# Designing a nanobody against a Paenibacillus alvei transglycosylase

The target was a transglycosylase from Paenibacillus alvei, possibly just one domain of it.

Target sequence: MNCTCNQCKHEFDIDVQSRVLFDDVEEMYFTCPKCSEHYRVTVSNTDIRKKIKQIQKATADGNVNRMKKLKKQVNKMVEDLKEEVKNHG

Starting nanobody: QVQLVESGGGSVQAGGSLRLSCAASGQTSSINVMGWFRQAPGKEREGVAALDFELGLTYYADSVKGRFTVSLDNAKNTVYLQMNSLKPEDTALYYCAAMRGLFNFLSGRPLVDYWGQGTQVTVSA

Structure prediction before any mutation:
């Protein structure tokens, strides 16, 4: 995927990176290669990452009800984790 | 629940243009990324373009960059895909997609929250 940086207007292909923020919490992000502007894609912890693998398996197995249930759980878990990350000091 | 209604598909000759529309209704406050996927026969559904309302960014697949433009009409909750300089390899069923968070778009089909029914685009040589 390609985007245009909001800060310097440089066009680039997104290169998603990961880093540990604290404990088991990771950030997925990319940066503009010209101006280094930081763009957070998401945050995750071990439980979130495990459920994402379960979603991928449920989708491959055609288990639509399980897939939808897991997606709702993951969306909520990510929103709660974003709040925790914001408050971590 | 969010409902997505696509329109604007059709047949054109190579070099032509089409504009796809996707109107969103229902609980639209639960989504912050809208975009387009496409699926050609025998291939996996692939991301084409998206608007990310949270980061304020627009994303394009390399194969469509410079030719396609995604835009939003906030007043109508409608996303457009302007497709210029169309090629035969752009022939596919185009799906509107809506989701919570950019990660769900980048992860592809499994993590998209809502889909439209699809609109066919056919580009003849």
């Amino acid at each position: 995927m390609n985007c245009t940086c909001n800060q310097c207007k440089h066009e680039f292909d997104i290169d998603v990176q990961s880093r540990v923020l604290f404990d088991d919490v990771e950030e997925m992000y990319f940066t503009c290669p010209k101006c280094s502007e930081h763009y957070r894609v998401t945050v995750s912890n071990t439980d979130i990452r495990k459920k994402i693998k379960q979603i991928q398996k449920a989708t491959a197995d055609g288990n639509v009800n399980r897939m939808k249930k897991l997606k709702k759980q993951v969306n909520k878990m990510v929103e709660d984790l974003k709040e925790e990350v914001k408050n971590h000091g | 629940q969010v409902q997505l209604v696509e329109s604007g598909g059709g047949s054109v000759q190579a070099g032509g243009s089409l504009r796809l529309s996707c109107a969103a209704s229902g609980q639209t406050s639960s989504i912050n990324v809208m975009g387009w996927f496409r699926q050609a026969p025998g291939k996996e559904r692939e991301g084409v373009a998206a608007l990310d309302f949270e980061l304020g960014l627009t994303y394009y697949a390399d194969s469509v960059k410079g030719r396609f433009t995604v835009s939003l009409d906030n007043a109508k909750n409608t996303v457009y895909l302007q497709m210029n300089s169309l090629k035969p390899e752009d022939t596919a069923l185009y799906y509107c997609a809506a989701m919570r968070g950019l990660f769900n778009f980048l992860s592809g089909r499994p993590l998209v929250d809502y889909w439209g029914q699809g609109t066919q685009v056919t580009v003849s040589a």

The site spanned the target's N-terminus, strands carrying Met28, Phe30, Tyr39 and Val41, and helices carrying Ile52, Lys71, Asn75 and Glu79. Numbering runs sequentially along each chain rather than following an antibody scheme. All structures and outcomes here were computed, and none came from an assay. Each candidate was made from, and compared with, the best design so far.

## 1. Phe105Leu/Leu111Arg

Phe105Leu/Leu111Arg amounted to a large downgrade in predicted binding. In CDR3, Phe105 had rested on target Met1, and Leu111 on target Ile55. The candidate could not be placed reliably, but shrinking one hydrophobic side chain and charging another may have weakened both contacts.

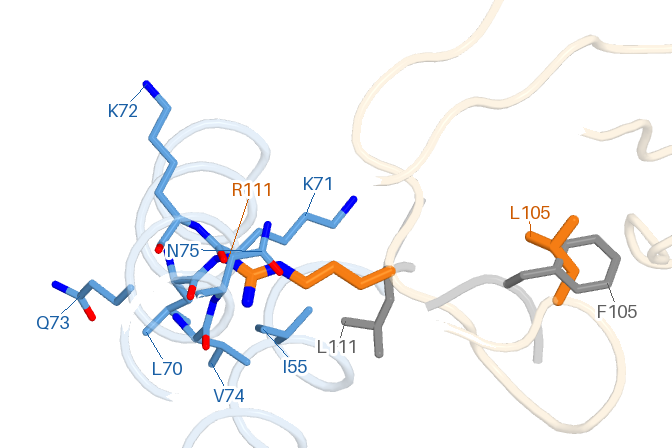
Phe105Leu/Leu111Arg overlaid on the earlier pose near target Ile55 and Lys71, with old side chains gray, new ones orange and target residues blue. These views use one predicted model apiece and draw its polar contacts as dashes; only those that persist from model to model count as bonds in the text.

## 2. Tyr59Lys/Pro110Lys

With Tyr59Lys/Pro110Lys in the sequence, predicted affinity was much lower. Tyr59 in CDR2 had covered target Cys3, Ile14 and Phe30, while Pro110 in CDR3 met target Thr59. No dependable complex emerged, perhaps because a charge suited the first, nonpolar patch poorly.

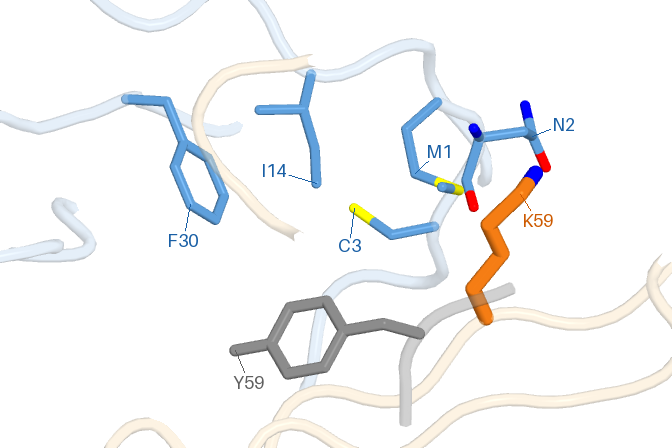
Tyr59Lys near target Cys3, Ile14 and Phe30.

## 3. Arg109Lys/Val112Pro

For Arg109Lys/Val112Pro, computed affinity declined steeply. In CDR3, Arg109 had no lasting partner, but Val112's backbone hydrogen-bonded to target Lys71. Proline lacks an amide hydrogen and restricts the backbone, so it may have disturbed that bond, though the new pose was too uncertain to tell.

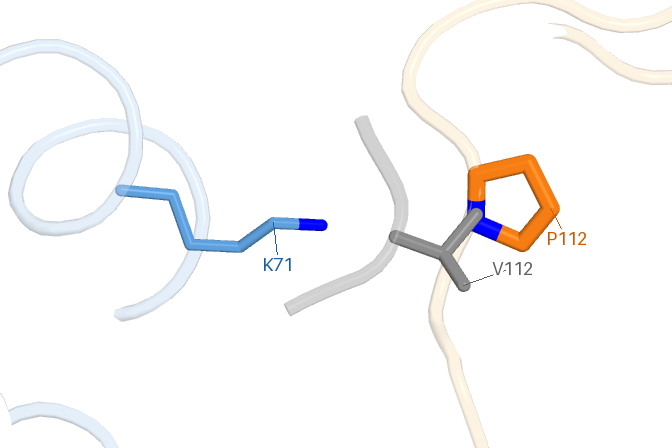
Val112Pro beside target Lys71.

## 4. Tyr59Glu/Leu106Trp

Modelling Tyr59Glu/Leu106Trp suggested far poorer binding, with no trustworthy pose. Glutamate brought charge to Tyr59's nonpolar patch, and tryptophan added bulk where CDR3's Leu106 had touched target Val41. Either could have been responsible.

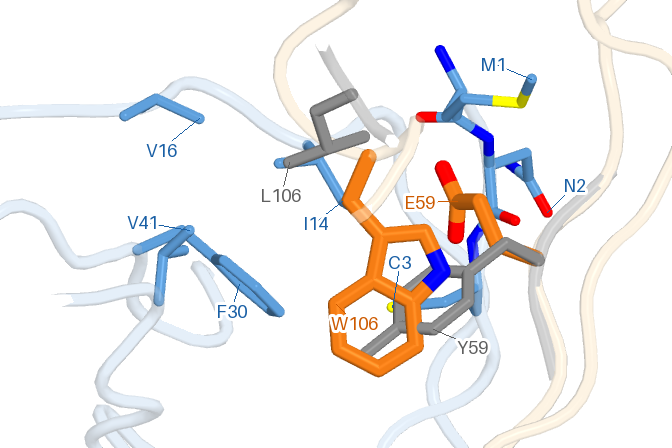
Tyr59Glu/Leu106Trp overlaid on the earlier pose near target Ile14, Phe30 and Val41.

## 5. Leu55Met/Asp113Ser

Leu55Met/Asp113Ser was a major predicted downgrade. Leu55 in CDR2 had leaned on target Tyr39 and made a backbone hydrogen bond to target Asn6. Asp113 in CDR3 had hydrogen-bonded to target Asn75, which the shorter serine might not reach. The complex was too uncertain to check.

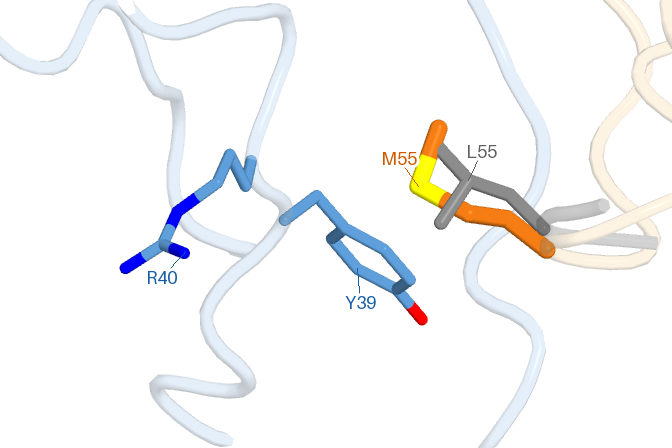
Leu55Met near target Tyr39 and Arg40.

## 6. Leu57His/Leu111Met

Once Leu57His/Leu111Met was introduced, expected affinity dropped sharply and the pose became unreliable. Leu57 in CDR2 had nestled among target Asn6, Phe30 and Tyr39, where a polar ring may have fitted badly. Methionine also altered position 111, which had met target Ile55.

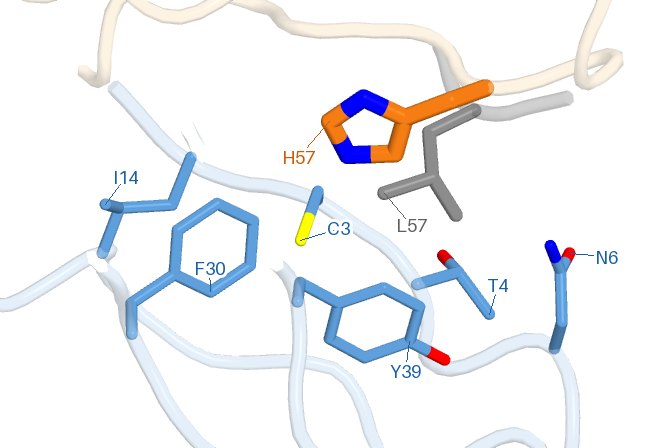
Leu57His overlaid on the earlier pose near target Asn6, Phe30 and Tyr39.

## 7. Glu54Asp/Leu106Lys

Predicted affinity for Glu54Asp/Leu106Lys fell well below that of the best design so far. Glu54 in CDR2 had only grazed target Lys82. Placing lysine against target Val41 seemed the likelier problem, although no credible pose was available to support this.

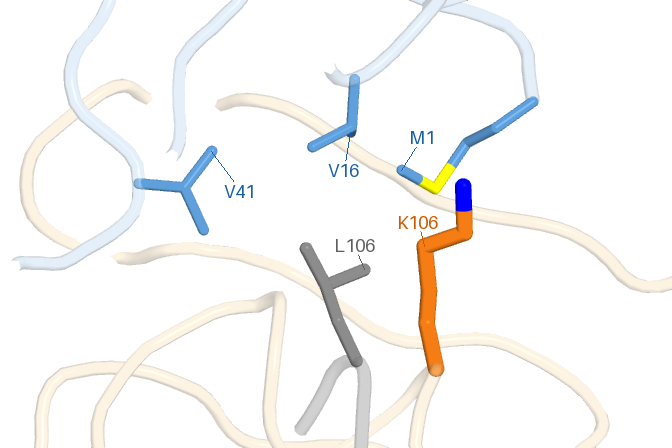
Leu106Lys near target Met1, Val16 and Val41.

## 8. Thr58Ile/Leu106Trp

The calculations for Thr58Ile/Leu106Trp pointed to much weaker binding, again without a settled pose. Thr58 in CDR2 had merely brushed target Asn2, Cys3 and Thr4. Tryptophan's second appearance hinted at limited room beside target Val41, but it was never tested alone. The starting nanobody remained the best design so far.

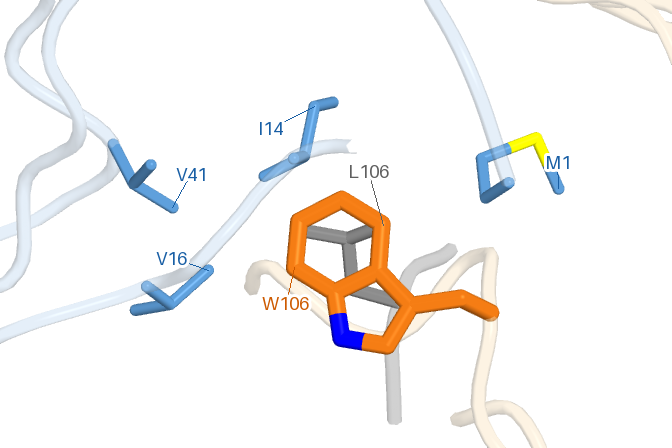
Leu106Trp near target Met1, Ile14, Val16 and Val41.

## 9. Leu55Asn/Asn104Gly

Leu55Asn/Asn104Gly was an upgrade to predicted binding. Asn55 preserved leucine's contacts with target Asn6 and Tyr39. In CDR3, Gly104 gave up a faint contact with target Asn75, which binder Arg100 now lay against. Glycine may have let the loop settle differently, but neither mutation could take sole credit. Both were carried forward.

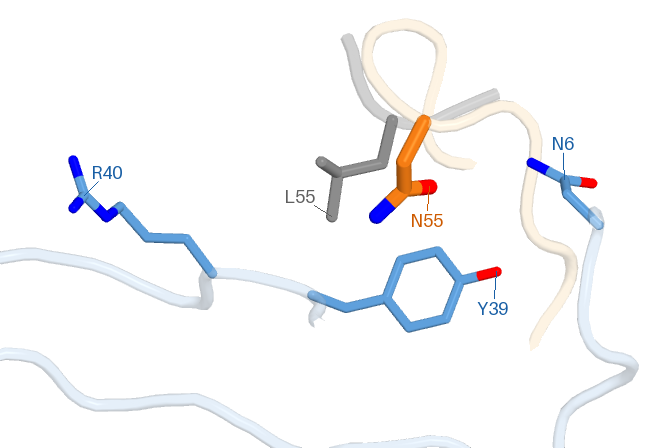
Leu55Asn near target Asn6, Tyr39 and Arg40.

## 10. Tyr59Val/Asp113His

With Tyr59Val/Asp113His in place, modelled affinity was lower. Tyr59 had been touching target Met1, Cys3 and Phe30, whereas valine reached Met1 and Ile14. His113 kept the hydrogen bond to target Asn75 and also pressed against it. Binder Arg100 shifted from that asparagine to target Glu79, and binder Asn55 lost target Tyr39. These rearrangements may have outweighed the gains.

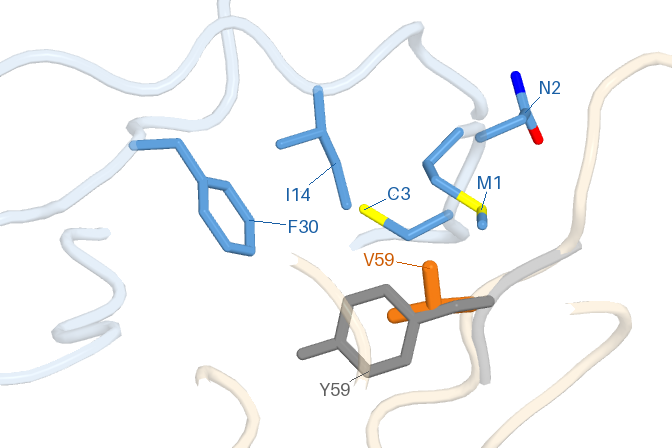
Tyr59Val near target Met1, Ile14 and Phe30.

## 11. Tyr59Phe/Arg100His

For Tyr59Phe/Arg100His, predicted affinity improved. Phe59 retained tyrosine's partners and added target Ile14, consistent with a patch that preferred no hydroxyl. His100 in CDR3 stayed against target Asn75. Binder Glu54 gained a salt bridge to target Lys82, and binder Asn55 a hydrogen bond to target Arg40's backbone. This became the best design so far.

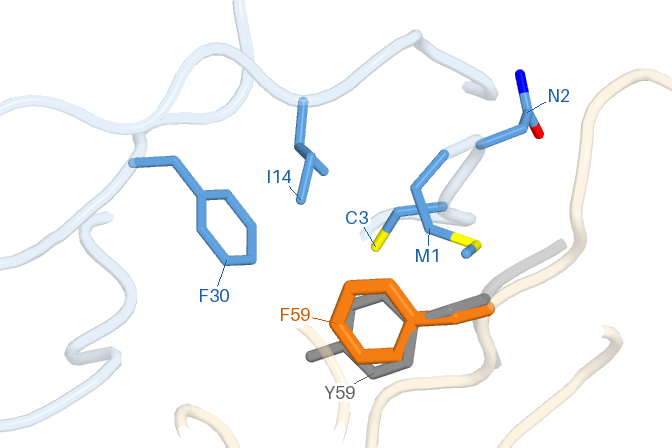
Tyr59Phe near target Met1, Cys3, Ile14 and Phe30.

## 12. Leu102Phe/Val112Thr

Modelling Leu102Phe/Val112Thr suggested far poorer binding and yielded no convincing complex. Leu102 in CDR3 had fitted against target Phe30 and Val41, where a rigid ring may have been awkward. Threonine could in principle have kept Val112's backbone bond to target Lys71.

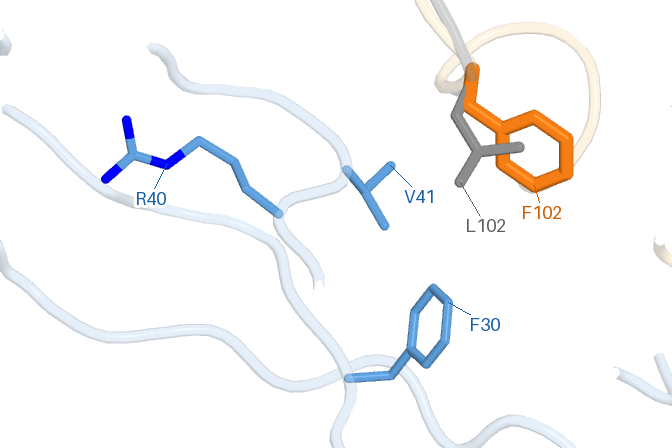
Leu102Phe near target Phe30, Arg40 and Val41.

## 13. Asn55Arg/Phe103Met

Asn55Arg/Phe103Met was roughly neutral for predicted binding. Arg55 kept the hydrogen bonds to target Asn6 and Arg40 but left Tyr39. In CDR3, Met103 matched phenylalanine's contacts with target Met28, Val41 and Thr42, suggesting that an aromatic ring was dispensable there. Binder Glu54 lost its salt bridge, and binder Leu57 lost target Cys5 and Phe30, at little apparent cost. The pair was not kept.

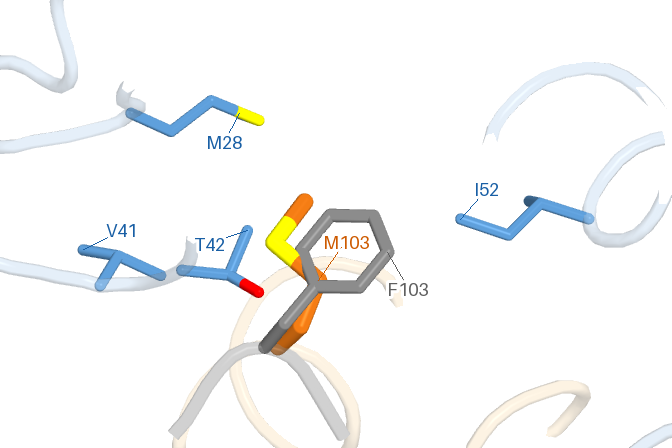
Phe103Met near target Met28, Val41, Thr42 and Ile52.

## 14. Phe59Tyr/His100Lys

Once Phe59Tyr/His100Lys was introduced, predicted affinity was lower. Both positions kept their partners, but binder Asn55 lost its bond to target Arg40, and binder Leu106 lost target Ile14. The result echoed candidate 11 in reverse, though the hydroxyl's return could not be separated from histidine's removal.

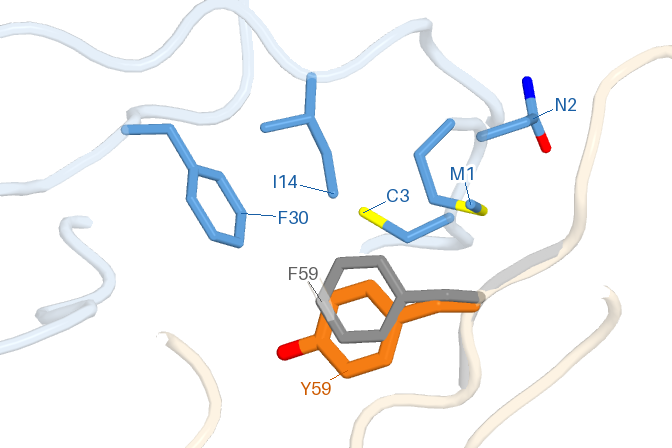
Phe59Tyr near target Met1, Cys3, Ile14 and Phe30.

## 15. Phe59Ile/Pro110Ile

For Phe59Ile/Pro110Ile, computed affinity rose above that of the best design so far. Ile59 held target Met1 and Ile14 but released Cys3 and Phe30. Ile110 moved from target Thr59 to Gln56 and retained a backbone hydrogen bond to target Lys71. Binder Leu106 gained target Met1, while binder Leu111 lost target Ile55 and binder Glu54 approached the like-charged target Glu79. These mixed changes did not clearly explain the gain, especially as Val59 had touched the same residues as Ile59. Both mutations were carried forward.

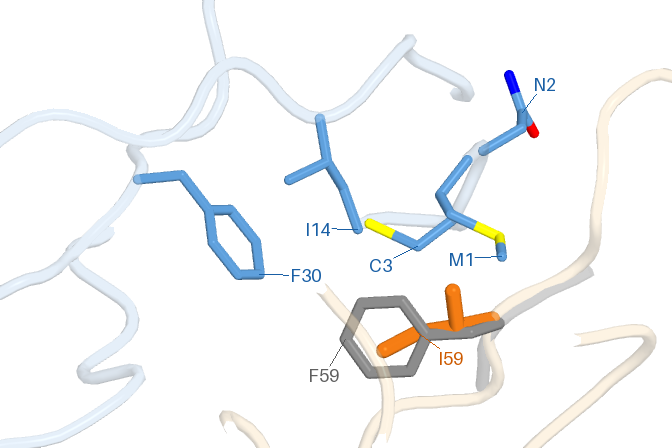
Phe59Ile near target Met1, Cys3, Ile14 and Phe30.

## 16. Thr58Ile/Leu102Phe

The prediction for Thr58Ile/Leu102Phe indicated poorer binding. Position 58 stayed peripheral, while Phe102 lost target Phe30 and only skimmed Val41. Binder Glu54's salt bridge and binder Asn55's contact with target Tyr39 also disappeared. Together with candidate 12, this suggested that leucine fitted position 102 better.

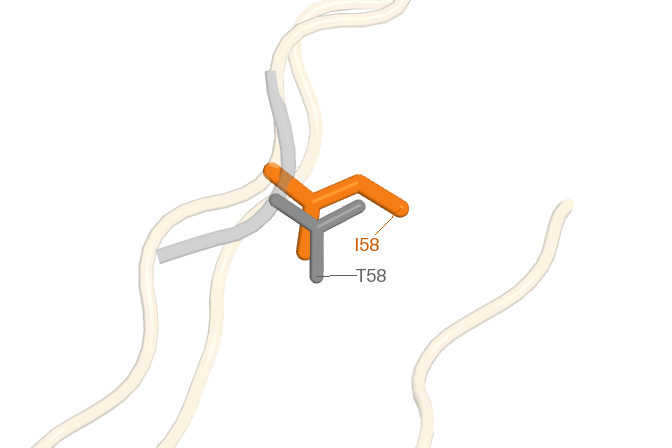
Thr58Ile, with no target residue close enough to draw.

## 17. Leu57Tyr/Leu111Trp

Leu57Tyr/Leu111Trp was a large predicted downgrade. Tyr57 kept target Phe30 and Tyr39 but lost Asn6. Trp111 extended leucine's contact with target Ile52 to Ile55 and Lys71. However, binder His100 lost its hydrogen bond and contact with target Glu79, and binder Asn55 lost target Tyr39. The larger rings may have pushed neighbouring residues out of position.

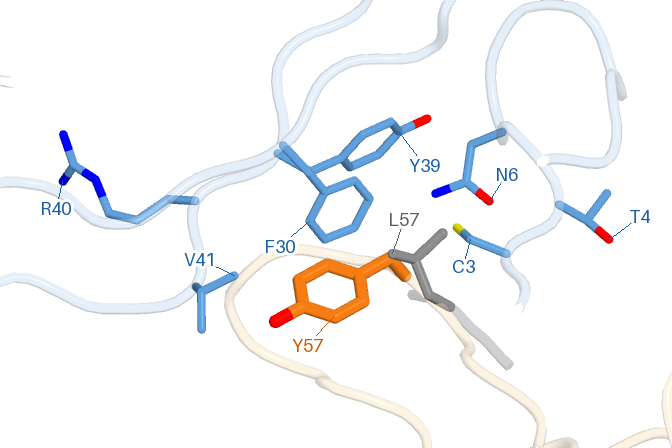
Leu57Tyr near target Asn6, Phe30 and Tyr39.

## The final design

Candidate 15 was the best overall, carrying Leu55Asn/Tyr59Ile/Arg100His/Asn104Gly/Pro110Ile. It was predicted to bind far better than the starting nanobody, with a confidently modelled interface.

Final nanobody: QVQLVESGGGSVQAGGSLRLSCAASGQTSSINVMGWFRQAPGKEREGVAALDFENGLTIYADSVKGRFTVSLDNAKNTVYLQMNSLKPEDTALYYCAAMHGLFGFLSGRILVDYWGQGTQVTVSA

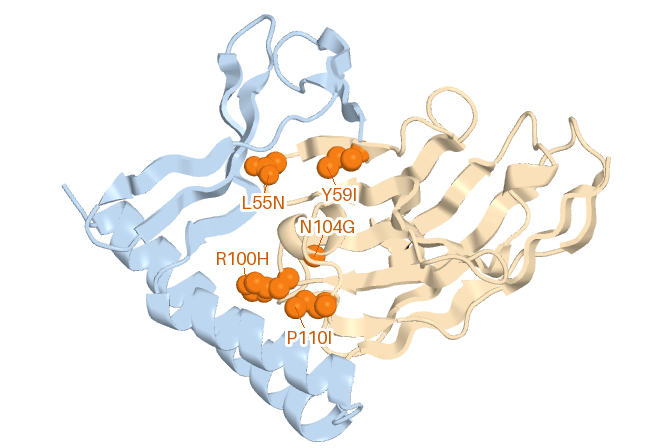
The final complex, with the target pale blue, the binder pale orange and side chains that differ from the start as orange spheres.

## What this target wants

The predictions favored moderately sized hydrophobic side chains on the target's strands and N-terminus. Binder Leu57 and Leu102 met target Phe30, binder Leu102, Phe103 and Leu106 surrounded target Val41, and binder Ile59 and Phe105 covered target Met1. Methionine appeared tolerable at binder position 103. On the helices, binder Ile110 and Leu111 met target Gln56 and Ile52, respectively.

Polar contacts framed this core. Binder Asn55 bonded to target Asn6 and Arg40, Glu54 to target Lys82, His100 to target Glu79, and Asp113 to target Asn75. The binder's backbone also bonded to target Lys71 at positions 110 and 112, and to target Asn2 at framework Tyr60, beside a salt bridge from binder Lys65 to target Glu11.

The predictions disfavored charges at binder positions 59, 106 and 111, aromatic replacements for the leucines at 57, 102, 106 and 111, and proline at 112. Because every mutation was tested in a pair, these preferences remain inferences.